Q: What surface does this antibody Fv cover on its target, a bacterial acyl carrier protein?

The target sequence: MSQSAVYAKLTDVLRDVFDDDELVATPQLTAADVDGWDSLSHIRLVLSVERAFGIKLAAADISGLKNVGEFADLISKRHAA

The starting Fv: VH: QVQLQESGPGLVKPSETLSLTCTVSGFSLSGYNDHWVRQAPGKGLEWLGVIYAGGSPYYNTPFTSRLTISVDTSKNQFSLKLSSVTAADTAVYYCARYDKKQPFHWGQGTLVTVSS VL: EIVLTQSPDFQSVTPKEKVTITCRASQSVSKYLHWYQQKPDQSPKLLIKHASESLSGIPSRFSGSGSGTDFTLTINSLEAEDAATYYCQQNFWGLRTFGQGTKLEIK

Structure prediction before any mutation:
Amino acid sequence: MSQSAVYAKLTDVLRDVFDDDELVATPQLTAADVDGWDSLSHIRLVLSVERAFGIKLAAADISGLKNVGEFADLISKRHAA
Amino acid sequence: QVQLQESGPGLVKPSETLSLTCTVSGFSLSGYNDHWVRQAPGKGLEWLGVIYAGGSPYYNTPFTSRLTISVDTSKNQFSLKLSSVTAADTAVYYCARYDKKQPFHWGQGTLVTVSS
Amino acid sequence: EIVLTQSPDFQSVTPKEKVTITCRASQSVSKYLHWYQQKPDQSPKLLIKHASESLSGIPSRFSGSGSGTDFTLTINSLEAEDAATYYCQQNFWGLRTFGQGTKLEIK
């Protein structure tokens, strides 16, 4: 899956989880940039990503992510396996 | 009532920095992102970039080296700086705010002319 | 990078006629294609969002259709006040882009 395809699908997931049609997945986007991104919605986001990409994400992989760019890189790594 | 108003110099000399401020009134400071769009005289709309409430900007590719968008939440303002301007940067500049609970709100636009 | 190409660039139209404006995206933008109206010396005004979603305060004669790469704005019975420039805009891929515009004038 290309990097651009990961970002496109991630944009759809972010918009659905946060109910915000103006969100665009960009490498620099952080939780602070997204209204309503708390610990509960974070869990929902992870589950939605797992379902959308057909991957599994470990808690240790997720806890250190600083931004959407790192998230996209992790998704690409897991999807390529 | 949400209102956006662009302000700044209407005339900028070539090679200098174009600087504009957008003041927002009647809007919550949370759950939004802020955009700049421009329109050269007689031409179409051109999206310049966005800044999210957390301060993360994203710029249209041609502008990545020249454009800075910043936010001042204490003043409910956001700003645009475009460096090294030329006559091609002459345009009406619009600010806009997106809030997911309200439609896109646009300023009235301000003409900036780049001329000696 | 997403290019939006509108057709036609310009159209001279008669009141009460049906007007169709098309927008083609260089790659799929899903449903995330929006239509704006801009009258001289005014800010753009959103007419249709998400390809076909109606908005409060917009006359029902405006409608949109399409998804993916091919989109259409229809003005079912043109009124004189509809003379304006119309833009499609996408916000699906990382950048937002506008079509080049379609100017409608009254005959």
């Amino acid at each position: 899956m290309s990097q651009s395809a990961v970002y496109a699908k991630l944009t759809d997931v972010l918009r659905d989880v946060f109910d915000d049609d103006e969100l665009v997945a960009t490498p620099q986007l952080t939780a602070a940039d997204v209204d309503g991104w708390d610990s509960l919605s974070h869990i929902r986001l992870v589950l939605s990503v797992e379902r959308a990409f057909g991957i599994k994400l470990a808690a240790a992989d997720i806890s250190g992510l600083k931004n959407v760019g790192e998230f996209a890189d992790l998704i690409s790594k897991r999807h390529a396996a | 009532q949400v209102q956006l108003q662009e302000s700044g110099p209407g005339l900028v000399k070539p090679s200098e920095t174009l600087s504009l401020t957008c003041t927002v009134s009647g809007f919550s400071l949370s759950g939004y992102n802020d955009h700049w769009v421009r329109q050269a005289p007689g031409k179409g709309l051109e999206w310049l970039g966005v800044i999210y409430a957390g301060g993360s900007p994203y710029y249209n590719t041609p502008f990545t080296s020249r454009l800075t968008i910043s936010v001042d939440t204490s003043k409910n303002q956001f700003s645009l700086k475009l460096s090294s301007v030329t006559a091609a940067d002459t345009a009406v500049y619009y600010c806009a705010r997106y809030d997911k609970k309200q439609p896109f709100h646009w300023g009235q636009g301000t003409l900036v002319t780049v001329s000696s | 990078e997403i290019v939006l190409t509108q057709s036609p660039d310009f159209q001279s139209v008669t009141p009460k006629e049906k007007v169709t404006i098309t927008c083609r995206a260089s790659q799929s933008v899903s449903k995330y294609l929006h239509w704006y109206q801009q009258k001289p010396d005014q800010s753009p005004k959103l007419l249709i969002k998400h390809a076909s979603e109606s908005l409060s305060g917009i006359p029902s004669r405006f409608s949109g259709s399409g998804s993916g790469t091919d989109f259409t704005l229809t003005i079912n019975s043109l009124e004189a006040e509809d003379a304006a420039t119309y833009y499609c805009q996408q916000n699906f891929w990382g950048l937002r882009t506008f079509g080049q515009g379609t100017k409608l004038e009254i005959k």

A: It covers part of the first helix and the acidic stretch that follows, including target Asp20, Asp21, Glu22, Asp33 and Asp35. The complexes are computer models, and all binding outcomes are predicted from them rather than measured. Numbering is sequential along each chain, with binder residues marked VH or VL.

Q: What does VH Ala53Arg/Tyr98Leu do?

A: Predicted affinity is about the same, so the starting design remains the current lead. In CDR-H2, VH Ala53 only grazes target Asp33, whereas arginine lies against it and forms a salt bridge with Asp35. In CDR-H3, leucine rests on target Glu22 as tyrosine does. The extra charge pair brings no net benefit in this combination.

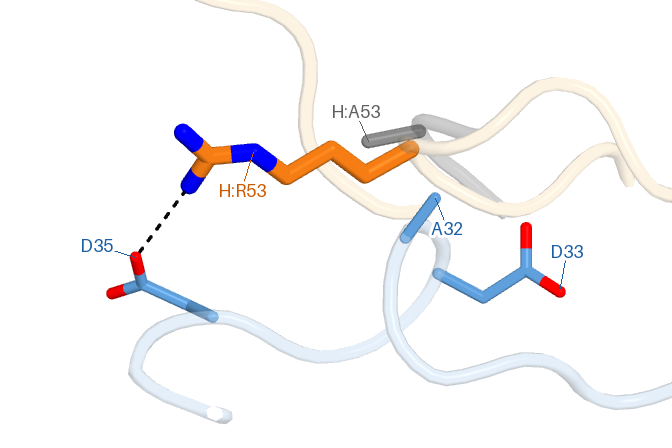
VH Ala53Arg, with the old side chain in gray, the new one in orange, and target Ala32, Asp33 and Asp35 in blue. Only one of the repeated predictions is pictured each time, with dashes for its possible hydrogen bonds; the description keeps to bonds found in a majority of the models.

Q: And VH Ser30His/Lys100Arg?

A: It ranks about level and is not kept. VH position 30 stays marginal. At VH 100, arginine preserves the salt bridge to target Asp35, while its hydrogen bond moves from the backbone of Phe18 to that of Asp35. One positive side chain seems to stand in for another.

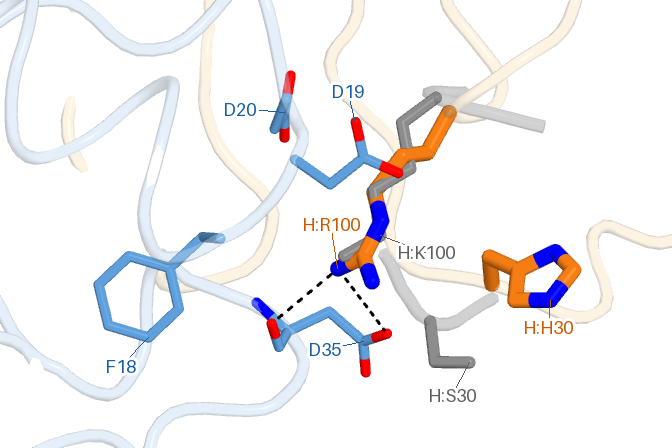
VH Lys100Arg and Ser30His with target Phe18, Asp19, Asp20 and Asp35.

Q: How does VH Ala53Asn/Tyr58Gln fare?

A: Affinity is expected to change little, and the current lead stays. VH Asn53 hardly reaches the target. VH Tyr58 leans on target Thr26, and glutamine adds hydrogen bonds to that residue and the Val24 backbone. These may merely replace bonds to water.

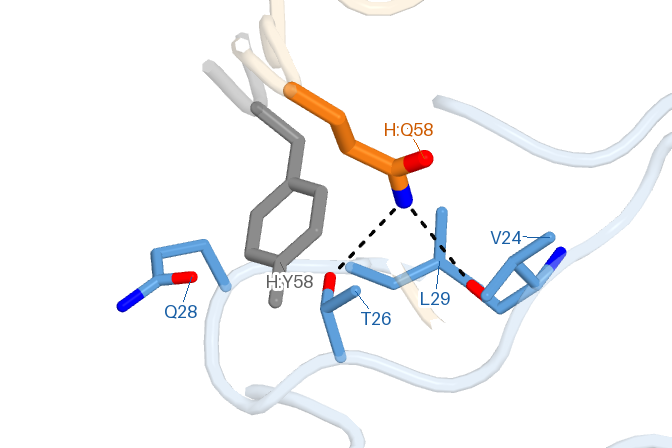
VH Tyr58Gln beside target Val24, Thr26, Gln28 and Leu29.

Q: What about VH Ser30Gly/VL Tyr32Asp?

A: It is predicted to bind far worse, and the complex cannot be modeled reliably. In the current lead, VL Tyr32 of CDR-L1 hydrogen-bonds to target Asp12 and lies along Arg15. Aspartate would remove the ring and bring negative charge near an acid. That is a plausible cause, though the glycine may contribute.

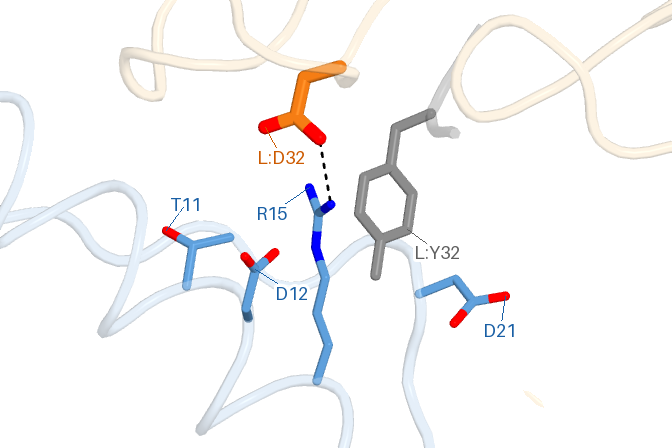
VL Tyr32Asp with target Thr11, Asp12, Arg15 and Asp21.

Q: What comes of VH Tyr58Thr/VL Trp93Gly?

A: Predicted binding is essentially unchanged, and neither swap is adopted. Threonine gives up most of the contact with target Thr26, and glycine in CDR-L3 loses the tryptophan's contact with target Ser4 and Ala8. Both rings appear dispensable in this setting.

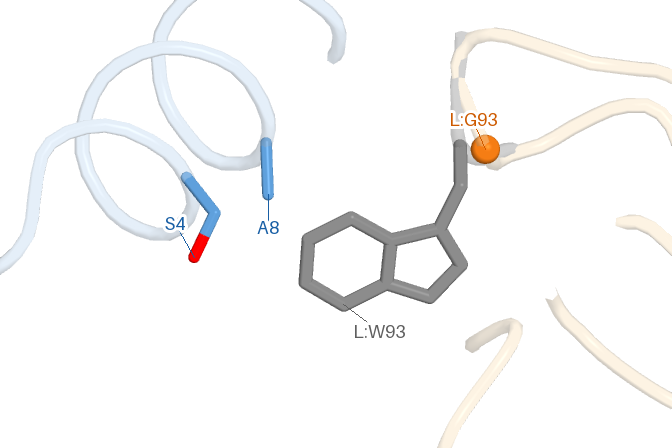
VL Trp93Gly next to target Ser4 and Ala8.

Q: And the trial of VH Ser30Arg/VL Arg96Ile?

A: It ranks far worse, with no trustworthy placement on the target. VL Arg96 in CDR-L3 normally holds target Glu22 through a salt bridge and a hydrogen bond to its backbone. Isoleucine's side chain can supply neither, which probably matters more than the change at the peripheral VH Ser30.

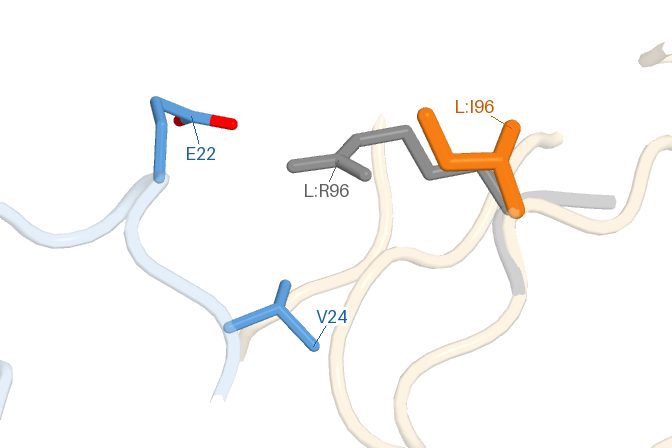
VL Arg96Ile with target Glu22 and Val24.

Q: What happens with VH Asn33Arg/Tyr58Thr?

A: This design is predicted to bind far more tightly and becomes the current lead, carrying both swaps forward. VH Asn33 in CDR-H1 scarcely reaches target Glu22, but the longer, positive arginine forms salt bridges with both Asp20 and Glu22. VL Lys49 also gains a salt bridge to target Asp21, while VL Asn91 loses its hydrogen bond to Glu22. VH Thr58 again only brushes target Thr26. Since it also appears in an earlier neutral pair, the arginine is the likelier source of the gain.

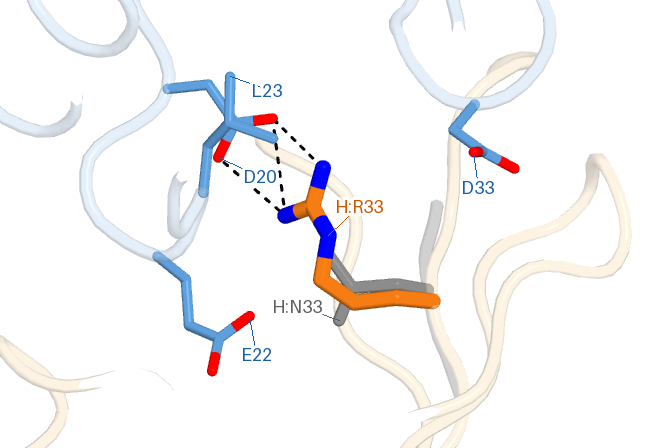
VH Asn33Arg among target Asp20, Glu22, Leu23 and Asp33.

Q: From there, what does VH Leu29Phe/VL Tyr32Gln do?

A: Predicted affinity is far lower, and no dependable model of the complex emerges. VH Leu29 has little target contact, though a bulkier residue could disturb its loop. Glutamine removes the VL Tyr32 ring from target Arg15 without adding charge, suggesting that the tyrosine itself matters.

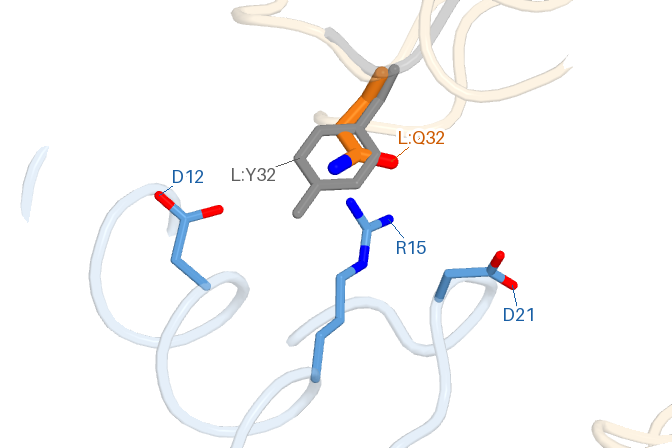
VL Tyr32Gln with target Asp12, Arg15 and Asp21.

Q: How about VH Gly31His/VL Lys31Ser?

A: The pair is expected to reduce affinity. Histidine settles against target Asp35, which glycine only skims, but neighboring VH Ser30 loses the hydrogen bond it makes to Asp35 in the current lead. The added bulk may displace that bond. VL position 31 has no lasting contact either way.

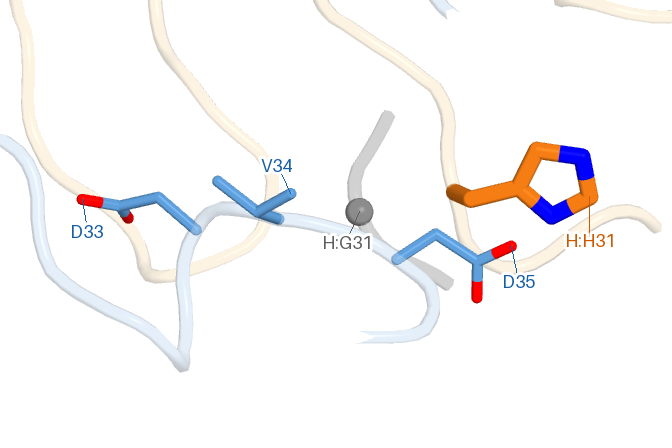
VH Gly31His beside target Asp33, Val34 and Asp35.

Q: And VL Lys49Arg/His50Gly?

A: It ranks about the same, so the current lead stands. Arginine at framework position VL 49 keeps the salt bridge to target Asp21. Glycine in CDR-L2 loses the histidine's hydrogen bond and packing there, and VL Tyr32 loses its bond to target Asp12. The retained positive charge may be enough at Asp21.

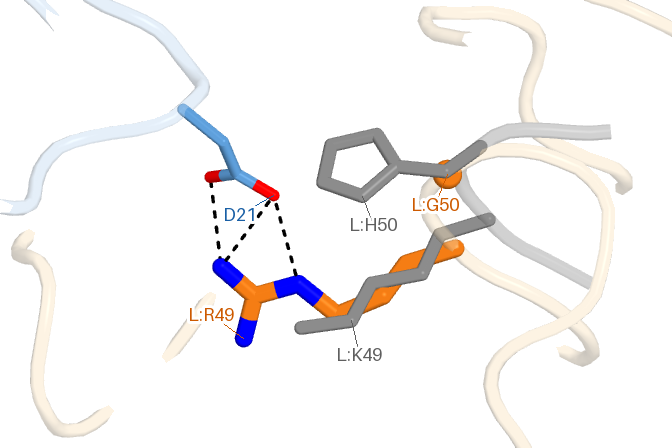
VL Lys49Arg/His50Gly with target Asp21.

Q: What is the result for VH Ser56Thr/VL Arg96Tyr?

A: It is predicted to bind far more weakly. VH Ser56 in CDR-H2 hydrogen-bonds to target Asp33 and the Gln28 backbone, whereas threonine makes no stable contact, and VH Tyr52 and Gly54 lose hydrogen bonds too. VL Tyr96 still hydrogen-bonds to target Glu22 but cannot form the salt bridge. Either swap could be responsible.

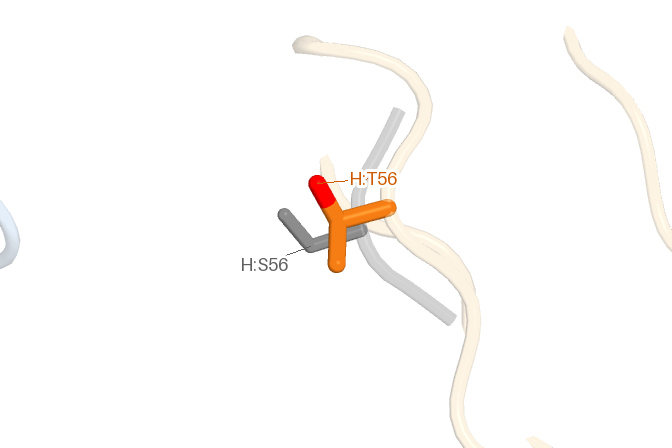
VH Ser56Thr, with the old binder laid onto the new pose and no target residue close enough to draw.

Q: What about VH His35Glu/Gly54Tyr?

A: It ranks far worse, and its binding geometry is too uncertain to read. VH His35 hydrogen-bonds to target Glu22, so glutamate would set acid against acid. VH Gly54 binds target Asp33 through its backbone, in a turn where tyrosine may not fit. Both explanations are inferences from the current lead.

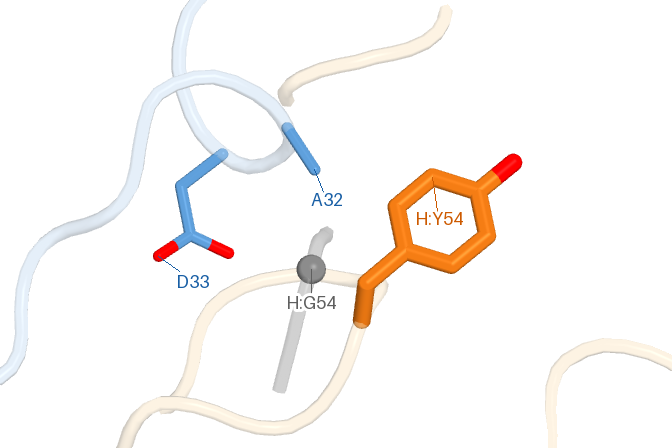
VH Gly54Tyr near target Ala32 and Asp33.

Q: How does VH Ser56Gly/VL Lys49Asn do?

A: A large reduction in affinity is expected. Glycine drops the serine's hydrogen bonds, and asparagine drops the salt bridge to target Asp21. The binder also shifts, and VH Arg33 loses its salt bridge to target Glu22. Releasing two separate anchors together may loosen the whole interface.

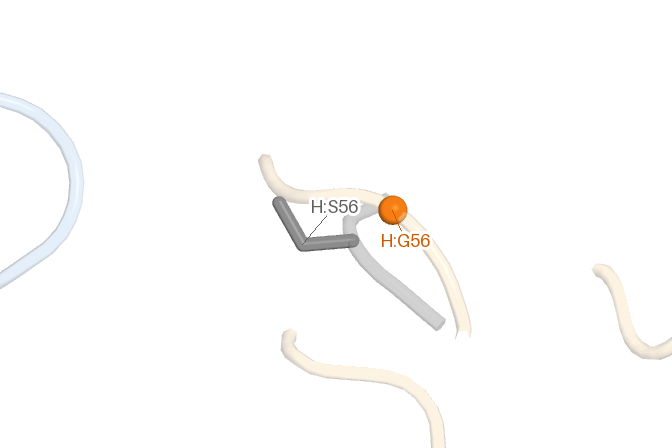
VH Ser56Gly, with the old binder overlaid on the new pose and no target residue within drawing range.

Q: And VH Ser56Arg/VL Asn91Val?

A: Predicted affinity is lower. Arginine forms a salt bridge with target Asp33 but gives up the serine's hold on Gln28, while VL Val91 keeps the backbone hydrogen bond to target Arg15. Elsewhere, VH Tyr52 loses contact with target Leu23 and its bond to Val24, and VH Arg33 loses its Glu22 bridge. Even a complementary charge may cost too much to accommodate.

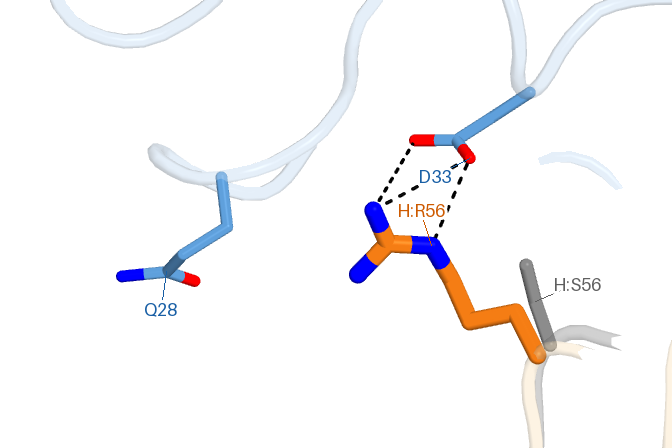
VH Ser56Arg with target Gln28 and Asp33, the old binder laid onto the new pose.

Q: What does VH Tyr52Arg/Ser56Tyr give?

A: It is predicted to bind worse, and in a different pose. VH Tyr52 ordinarily nestles against target Leu23, Leu29 and Asp33. Arginine instead sits on the first helix, pairing with target Asp12 but close to the like-charged Arg15, and VH Tyr56 meets target Ala5, Ala8 and Lys9. These contacts apparently do not repay the loss of the original fit.

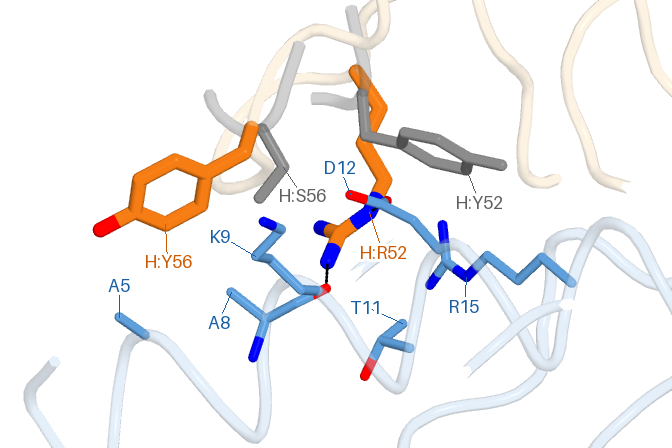
VH Tyr52Arg/Ser56Tyr with target Ala5, Ala8, Lys9, Thr11, Asp12 and Arg15, the old binder overlaid on the new pose.

Q: What about VH Gly54Ser/VL Phe92Leu?

A: This pair is expected to enhance affinity, and both swaps enter the current lead. Serine bonds to target Asp33 through its side chain, where glycine uses its backbone. In CDR-L3, phenylalanine contacts target Ala8, while leucine fits against both Ala8 and Thr11. A small hydroxyl suits the acid, and a branched hydrophobic group may suit the helix, but their effects cannot be separated. The gain comes although VH Arg33 loses its salt bridge to target Glu22, and VH Tyr52 and Ser56 lose bonds to the target backbone.

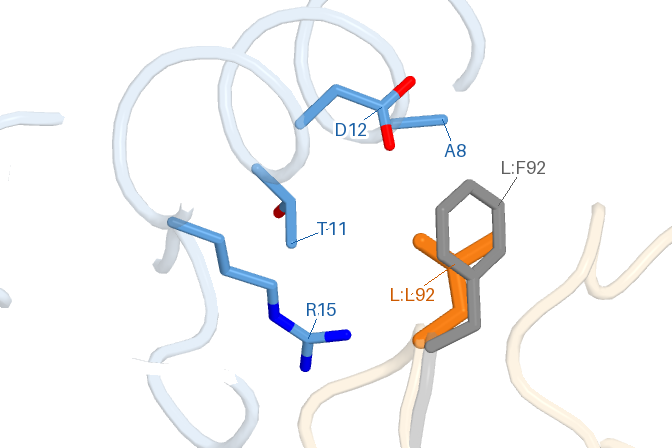
VL Phe92Leu beside target Ala8, Thr11, Asp12 and Arg15.

Q: And VH Ser56Thr/VL Trp93Gly?

A: It ranks far worse. Threonine loses the hydrogen bond to target Asp33, glycine loses contact with target Ser4 and Ala8, and VL Leu92 comes off the helix. VL Trp93Gly is tolerated in an earlier pair, while both trials with VH Ser56Thr fare badly. That points toward the threonine, although the tryptophan may matter more beside leucine.

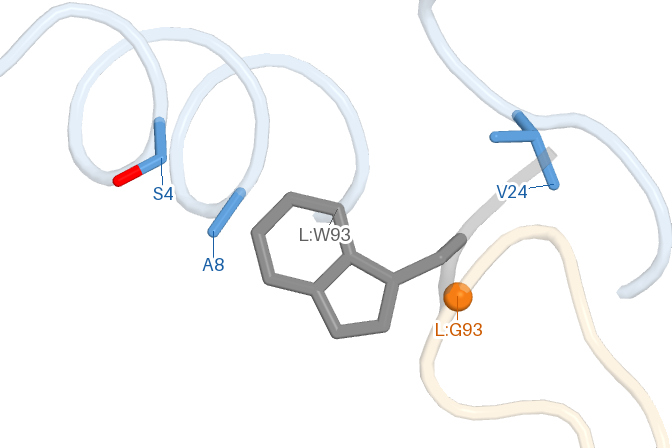
VL Trp93Gly with target Ser4, Ala8 and Val24.

Q: Which design is best overall?

A: The one carrying VH Asn33Arg/Gly54Ser/Tyr58Thr and VL Phe92Leu, which is predicted to bind far better than the start and has a confidently modeled interface.

Its sequence: VH: QVQLQESGPGLVKPSETLSLTCTVSGFSLSGYRDHWVRQAPGKGLEWLGVIYASGSPTYNTPFTSRLTISVDTSKNQFSLKLSSVTAADTAVYYCARYDKKQPFHWGQGTLVTVSS VL: EIVLTQSPDFQSVTPKEKVTITCRASQSVSKYLHWYQQKPDQSPKLLIKHASESLSGIPSRFSGSGSGTDFTLTINSLEAEDAATYYCQQNLWGLRTFGQGTKLEIK

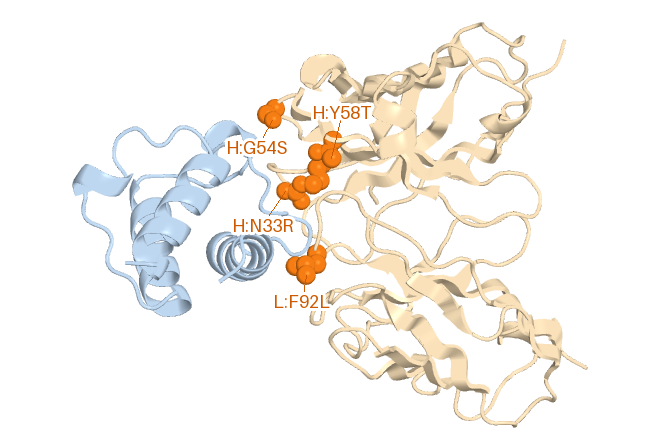
The whole final complex, with the target in pale blue, the binder in pale orange and side chains that differ from the start as orange spheres.

Q: What does this target want from a binder?

A: The predictions favor well-placed positive side chains around the acidic loop: VH Arg33 at target Asp20, VL Lys49 at Asp21 and VL Arg96 at Glu22, supported by a hydrogen bond from VH His35. At target Asp33 they favor small hydroxyl groups, VH Ser54 and Ser56. Around these, VH Tyr52 covers target Leu23 and Leu29, VL Tyr32 lies along target Arg15, and hydrophobic VL Leu92 and Trp93 meet the first helix.

They disfavor adding acids opposite this surface, removing the charge at VL 49 or 96, replacing either of those tyrosines or VH Ser56, and putting bulky rings at VH 31 or 54. Because the swaps come in pairs, these assignments remain inferences. An extra salt bridge is no guarantee of higher predicted affinity, since the charge apparently also has to fit among the contacts around it.